Biochemist: The target is a bacterial HTH arsR-type domain-containing protein.

Target sequence: MTMVAGPPWDGLDKIIHVRARLGIVASLAARGAMSFGDLKETLEMSDGNLSVHVRTLEEAGYLEVTKEFVRRRPRTTMRLTTRGEQAFRDYVDCLESIVSPNNKR

Starting minibinder: SDEEEESEDKDEKTLIRLLEILIKLVKRAIEKFSDDDDSDRRHSLKSMKKELEEAIKQFKEDGSHETVKKFVIAAAYFIEELFEFLQ

In silico complex, binder last:
Amino acid sequence: MTMVAGPPWDGLDKIIHVRARLGIVASLAARGAMSFGDLKETLEMSDGNLSVHVRTLEEAGYLEVTKEFVRRRPRTTMRLTTRGEQAFRDYVDCLESIVSPNNKR
Amino acid sequence: SDEEEESEDKDEKTLIRLLEILIKLVKRAIEKFSDDDDSDRRHSLKSMKKELEEAIKQFKEDGSHETVKKFVIAAAYFIEELFEFLQ
């Protein structure tokens, strides 16, 4: 029992606990670095929608965006930062405690 | 260690844990609606469970990008919808 009045869901990372952003984080966790186009195809999102959520994750420090020129083509590549990887693990830990409260025995 | 333990392995384990948690959530939601006679909801939840179980199996077998794609889309929809069911 805790002194906190809110439900257990209040511990979930609000940056990650959004459909689009969980999808981005999980994709990068599974595949490593991905181009913007690959992420867009994987998540079936529009350019604008994906851009907004990538920016939110970048501002939180959870992913990094590298803009480089590869063989005369501009390429935007994304990957989770160490902080982003830890935040994803923490998110899953929190979710697990909600689902399986007896885990701590 | 000489065993190829990379940070990618930790991320894959986290992803599998997420899928297993989602399966537990879906199972609990199915149990809660067993008394409602809402067969459309139960059918949808059972279909979701099958998709998650298949995604875990295929991901463990070869880690294919198509399996990740199906899992990520399903997980994003499942979490929002399942939280509504369980609240």

Structural biologist: All the structures and binding outcomes here are computed, not measured.

Biochemist: What does E3L/F33A do to the binder?

Structural biologist: It is predicted to bind better and becomes the running best. Neither position, in the opening loop or helix 1, steadily touches the target before or after. Binder Ala76 gains target Leu22, while binder Val72 loses target Ser27 and binder Glu80 loses target Arg19. These contacts don't explain the gain.

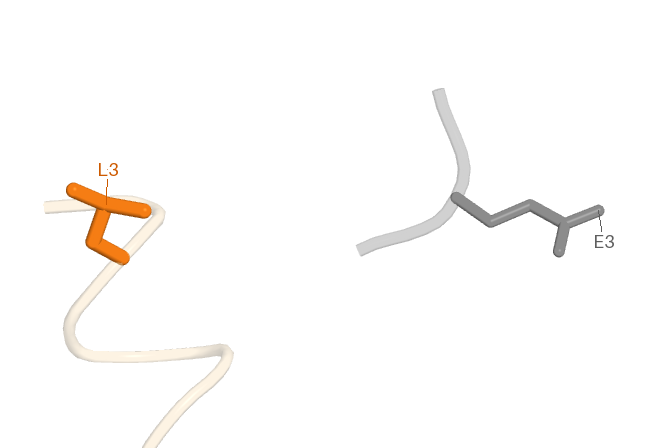
E3L, with the old binder laid onto the new pose: old side chains are gray, new ones orange and target residues blue, though none is near enough to draw here. These views use one predicted model apiece and draw its polar contacts as dashes; the text goes by what most predictions agree on, which may be fewer bonds.

Biochemist: And R17K/L25K/E80Y?

Structural biologist: It ranks far lower, with no reliable pose. In the running best, binder Arg17 forms salt bridges with target Asp93 and Glu96, binder Leu25 rests against target Val99, and binder Glu80 grazes the target around Arg19. Lysine may suit the valine poorly, but no edit can be singled out.

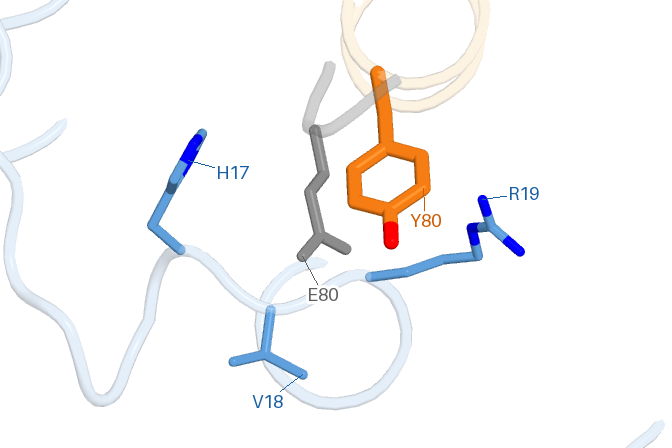
E80Y laid onto the earlier pose, beside target His17, Val18 and Arg19.

Biochemist: What about T14I/L18F, in helix 1?

Structural biologist: The calculation favors it, and both edits carry forward. Binder Ile14 keeps threonine's contacts with target Phe88, Arg89 and Val92. Binder Phe18 keeps leucine's contacts with target Phe88 and Val92 and also reaches Leu22 and Leu95. Together they probably cover this hydrophobic patch more fully.

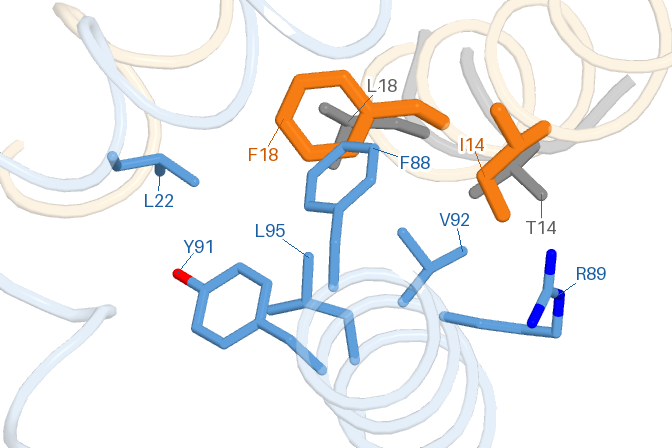
T14I and L18F among target Leu22, Phe88, Arg89, Val92 and Leu95.

Biochemist: How does F18Y/L25R fare?

Structural biologist: It is predicted to bind far worse, and its placement is uncertain. One edit brings a hydroxyl to the hydrophobic patch under binder Phe18; the other brings a charge to target Val99. Either could be costly.

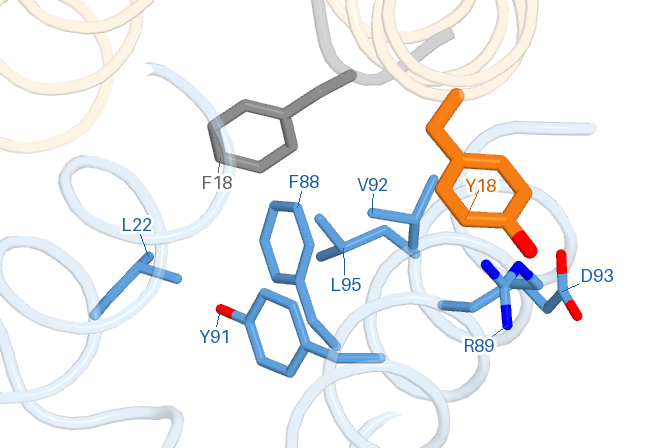
F18Y laid onto the earlier pose, near target Leu22, Phe88, Val92 and Leu95.

Biochemist: And I21Y/A76S?

Structural biologist: It is far inferior by the score. Binder Tyr21 gains a hydrogen bond to target Glu96 but loses isoleucine's contact with Val99, and binder Phe18 loses target Phe88. Binder Ser76, in helix 3, still meets target Leu22. The ring may disturb neighboring packing, or the serine may be too polar there.

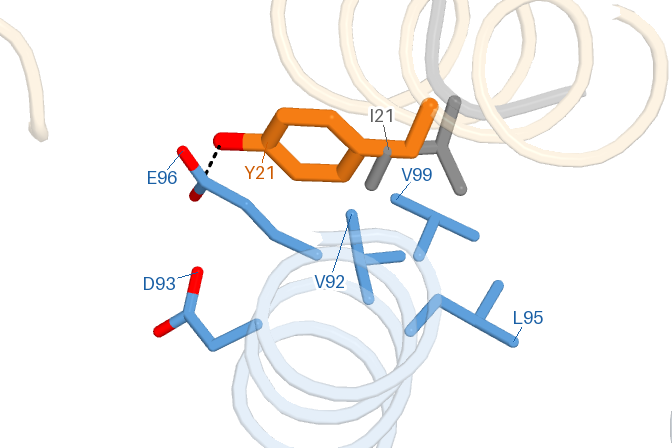
I21Y beside target Val92, Leu95, Glu96 and Val99.

Biochemist: What happens with L25W/Y77D?

Structural biologist: It is expected to reduce affinity greatly. Binder Trp25 keeps target Val99, adds Ile98 and hydrogen-bonds to the backbone of Leu95, while binder Ile21 loses Val99. At target Arg19, binder Asp77 trades a backbone hydrogen bond for a salt bridge. Losing the tyrosine ring may outweigh the additions, or tryptophan may crowd its neighbor.

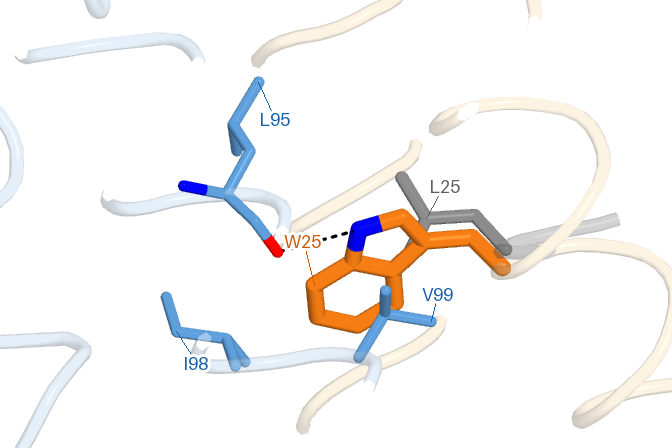
L25W near target Leu95, Ile98 and Val99.

Biochemist: And I14L/A76V?

Structural biologist: It ranks much lower. Binder Leu14 touches the same target residues as isoleucine, and binder Val76 extends beyond target Leu22 to Arg19 and Gly23. A branched side chain may be too bulky where the helices approach closely, though the leucine could contribute.

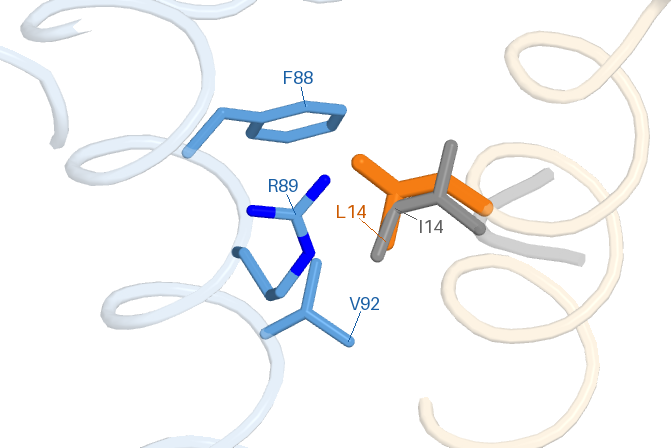
I14L against target Phe88, Arg89 and Val92.

Biochemist: What about R17T/R28E?

Structural biologist: The calculation strongly disfavors it and finds no dependable pose. Threonine cannot make binder Arg17's salt bridges, and binder Arg28 previously just brushed target Ile98 and Val99. Both edits make the binder more negative near an acidic stretch of the target, which may be the cost.

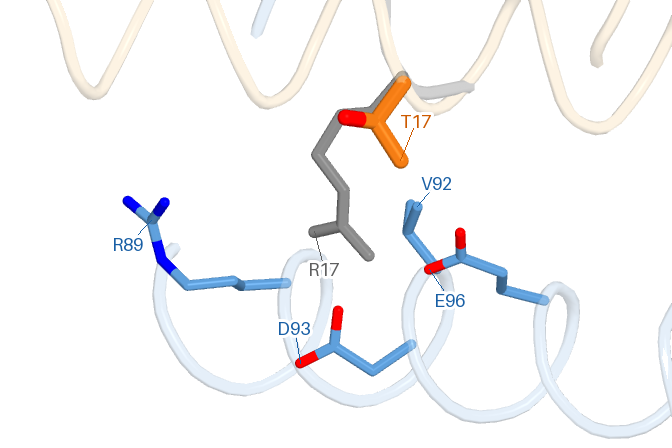
R17T near target Val92, Asp93 and Glu96.

Biochemist: And L15V/R17M?

Structural biologist: Predicted binding is far worse, again without a trustworthy pose. Valine shortens binder Leu15, which lies against target Ala29 and Ala30, and methionine removes the charge facing target Asp93 and Glu96. Their effects can't be separated here.

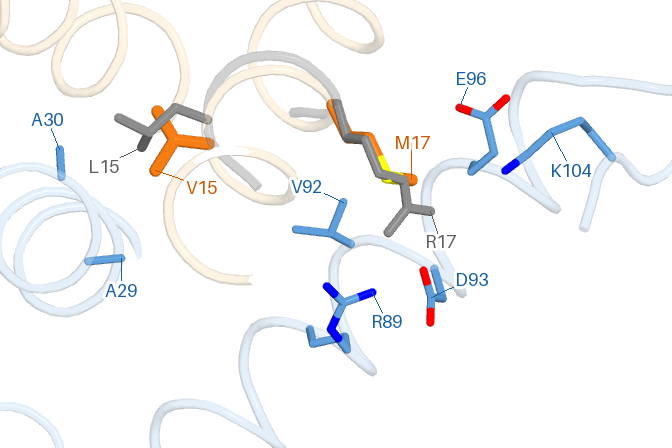
L15V and R17M with target Ala29, Ala30, Asp93 and Glu96.

Biochemist: How about I14Q/L15V?

Structural biologist: It ranks lower. Binder Val15 still reaches both target alanines, while binder Gln14 keeps target Phe88 and Arg89 but loses Val92. That suggests weaker hydrophobic packing at position 14, though the valine may also matter.

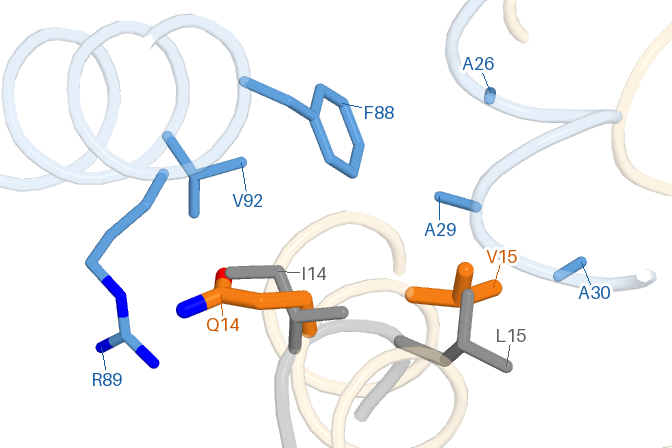
I14Q and L15V near target Ala29, Ala30, Phe88, Arg89 and Val92.

Biochemist: What does I21V/H65A/K70E do?

Structural biologist: It is expected to enhance affinity and becomes the running best. Binder Val21 keeps target Leu95 and Glu96 but gives up Val92 and Val99, while binder Lys24 gains a salt bridge to Glu96. Binder position 65 has no steady contact either way, and binder Glu70 now grazes target Arg31. Better charge pairing may help, but no edit is isolated.

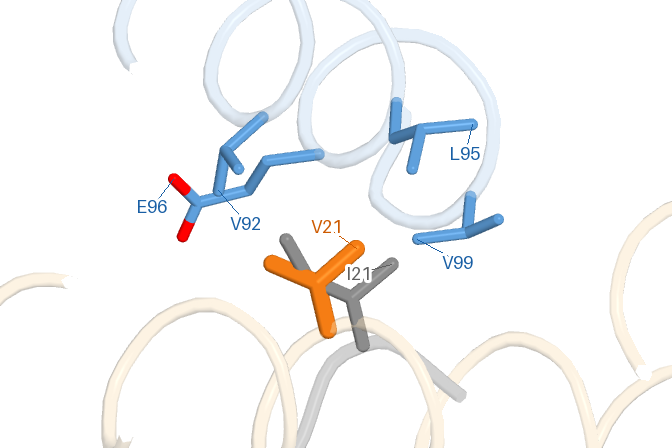
I21V beside target Val92, Leu95, Glu96 and Val99.

Biochemist: And D11K/S64N/A76I?

Structural biologist: It is far inferior by the score. Neither Lys11 nor Asn64 of the binder holds a steady contact. Binder Ile76 spreads onto target Arg19 and Gly23, while binder Leu15, Lys69 and Val72 lose target Ala29, Ala30 and Ala26, respectively. The added bulk may push the helices apart.

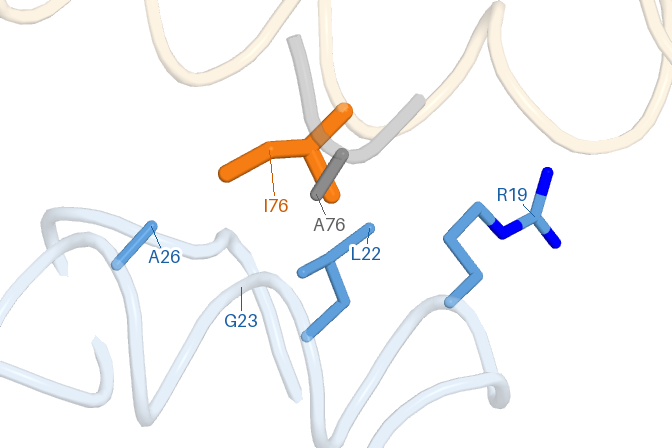
A76I against target Arg19, Leu22, Gly23 and Ala26.

Biochemist: What about D11K/L25M?

Structural biologist: It ranks about level, so the running best stands. Binder position 11 stays peripheral, brushing target Glu85 instead of Ala29, and binder Met25 takes over leucine's contact with target Val99. This makes D11K a less likely cause of the previous drop.

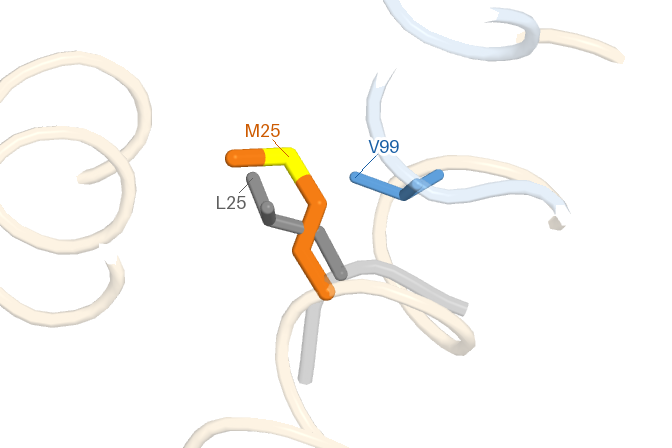
L25M beside target Val99.

Biochemist: And E6A/R28V/A76I?

Structural biologist: The calculation disfavors it. Binder position 6 still has no steady contact, and binder Val28 loses arginine's hydrogen bond to the backbone of target Val99. Binder Ile76 again reaches target Arg19 and Gly23, the pose shifts, and binder Glu66 loses its salt bridge to target Arg31. Crowding and the missing hydrogen bond are both plausible costs.

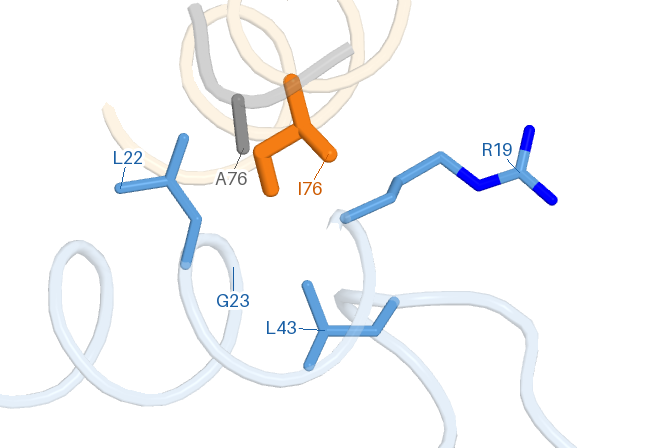
A76I near target Arg19, Leu22, Gly23 and Leu43.

Biochemist: How does A76V/E80R fare?

Structural biologist: It is predicted to bind much worse. Binder Arg80 gives up glutamate's salt bridge with target Arg19 and merely skims His17. Binder Val76 meets target Arg19 and Gly23 as well as Leu22, and the pose shifts, again losing the salt bridge to target Arg31. Charge reversal may compound the crowding.

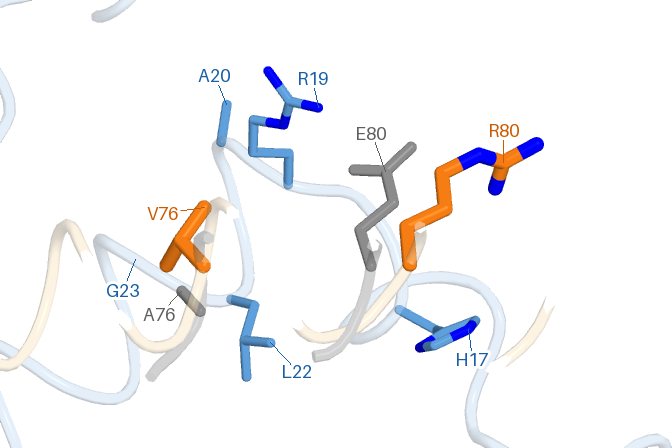
A76V and E80R near target His17, Arg19, Leu22 and Gly23.

Biochemist: And R17M/L25Y/E70Q?

Structural biologist: Expected affinity is essentially unchanged, and the edits aren't kept. Binder Met17 loses arginine's salt bridges, while binder Tyr25 keeps target Val99 and adds Leu95, including a hydrogen bond to its backbone. Binder position 70 still grazes target Arg31. Gains may offset losses, so Arg17 is not indispensable in this setting.

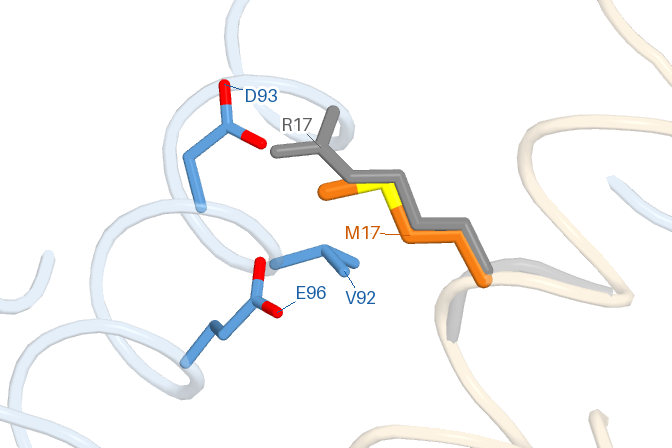
R17M near target Val92, Asp93 and Glu96.

Biochemist: What about L15F/L25F/E80W?

Structural biologist: It ranks lower. Binder Phe15 trades target Ala29 for Ala26, and binder Phe25 adds target Leu95 and Ile98. Binder Trp80 lies against target His17, Val18 and Arg19, without glutamate's salt bridge. The pose shifts and the salt bridge to target Arg31 goes too, so the rings may displace more than they add.

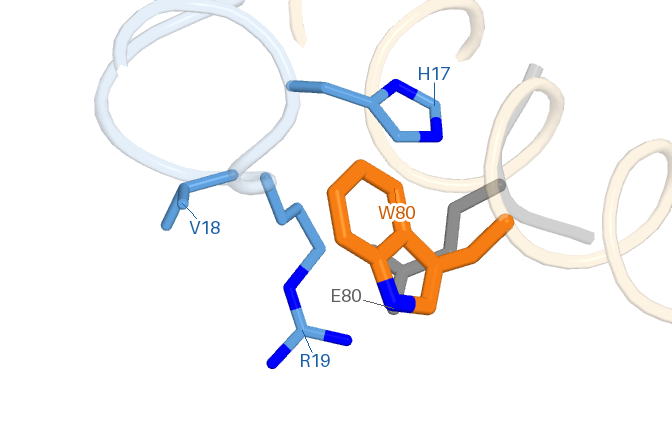
E80W against target His17, Val18 and Arg19.

Biochemist: And V21I/K69V?

Structural biologist: It is expected to reduce affinity sharply. Binder Ile21 regains target Val92 and Val99, but binder Val69 loses lysine's contact with target Ala30, and binder Ile73 loses target Ser27 and Arg31. Since earlier running bests carried Ile21, K69V is the likelier cause, though that is an inference.

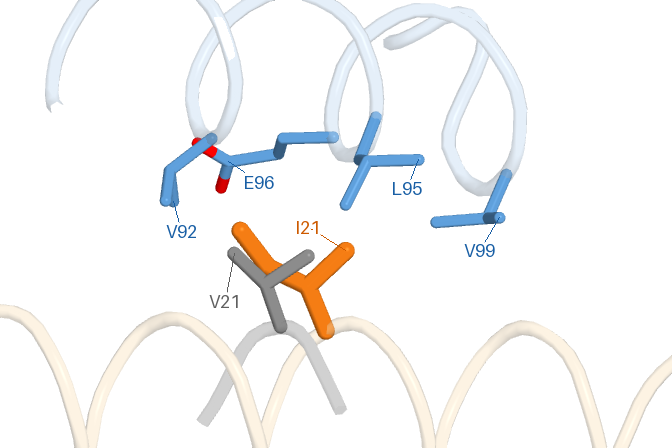
V21I beside target Val92, Leu95, Glu96 and Val99.

Biochemist: What does R17S/F18W do?

Structural biologist: The calculation strongly disfavors it. Binder Trp18 keeps phenylalanine's contacts and adds target Leu22 and Tyr91, but binder Ser17 loses the salt bridges to target Asp93 and Glu96. The larger ring may fit poorly, or simply fail to repay that loss.

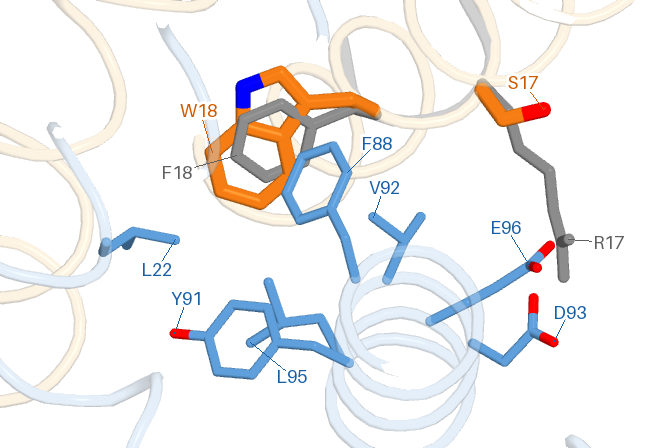
R17S and F18W among target Leu22, Phe88, Tyr91, Asp93 and Glu96.

Biochemist: Which design comes out best overall?

Structural biologist: The one carrying E3L/T14I/L18F/I21V/F33A/H65A/K70E. It is predicted to bind far better than the start, with a confidently modelled interface.

Its sequence: SDLEEESEDKDEKILIRFLEVLIKLVKRAIEKASDDDDSDRRHSLKSMKKELEEAIKQFKEDGSAETVKEFVIAAAYFIEELFEFLQ

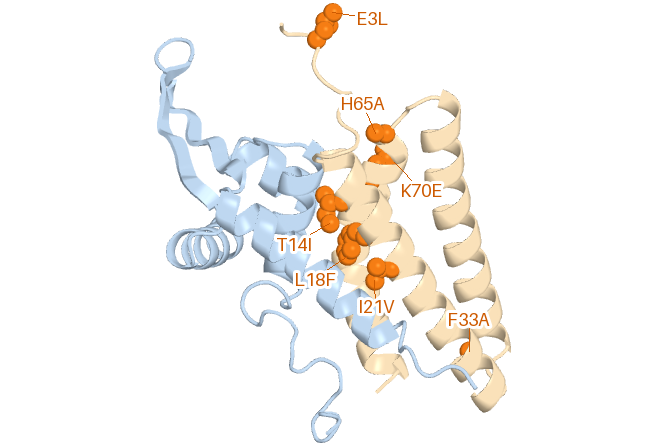
The final complex, with the target pale blue, the binder pale orange and changed side chains as orange spheres.

Biochemist: So what does this target want from a binder?

Structural biologist: The predictions favor a hydrophobic face on helix 1: binder Ile14, Phe18 and Val21 over the target's Phe88, Val92 and Leu95 patch, Leu15 against target Ala29 and Ala30, and an uncharged residue at 25 against target Val99. Along its edge, binder Arg17 and Lys24 pair with the target's Asp93 and Glu96 patch, and binder Arg28 bonds to the backbone of target Val99.

On helix 3, they favor a small Ala76 against target Leu22, with binder Glu66 and Glu80 pairing with target Arg31 and Arg19. Binder Lys69, Val72 and Ile73 cover the target's Ala26 to Arg31 stretch, binder Tyr77 lies against target Arg19, and binder Phe83 and Gln87 reach target Trp9.

They disfavor variants with branched or polar residues at binder position 76, tyrosine or tryptophan at 18, a positive charge at 25, or replacements for Lys69, Tyr77 or Glu80. All those edits come with others, so each warning is tentative. Extra contacts from bigger side chains often accompany worse predicted binding, so the predictions favor fit over bulk.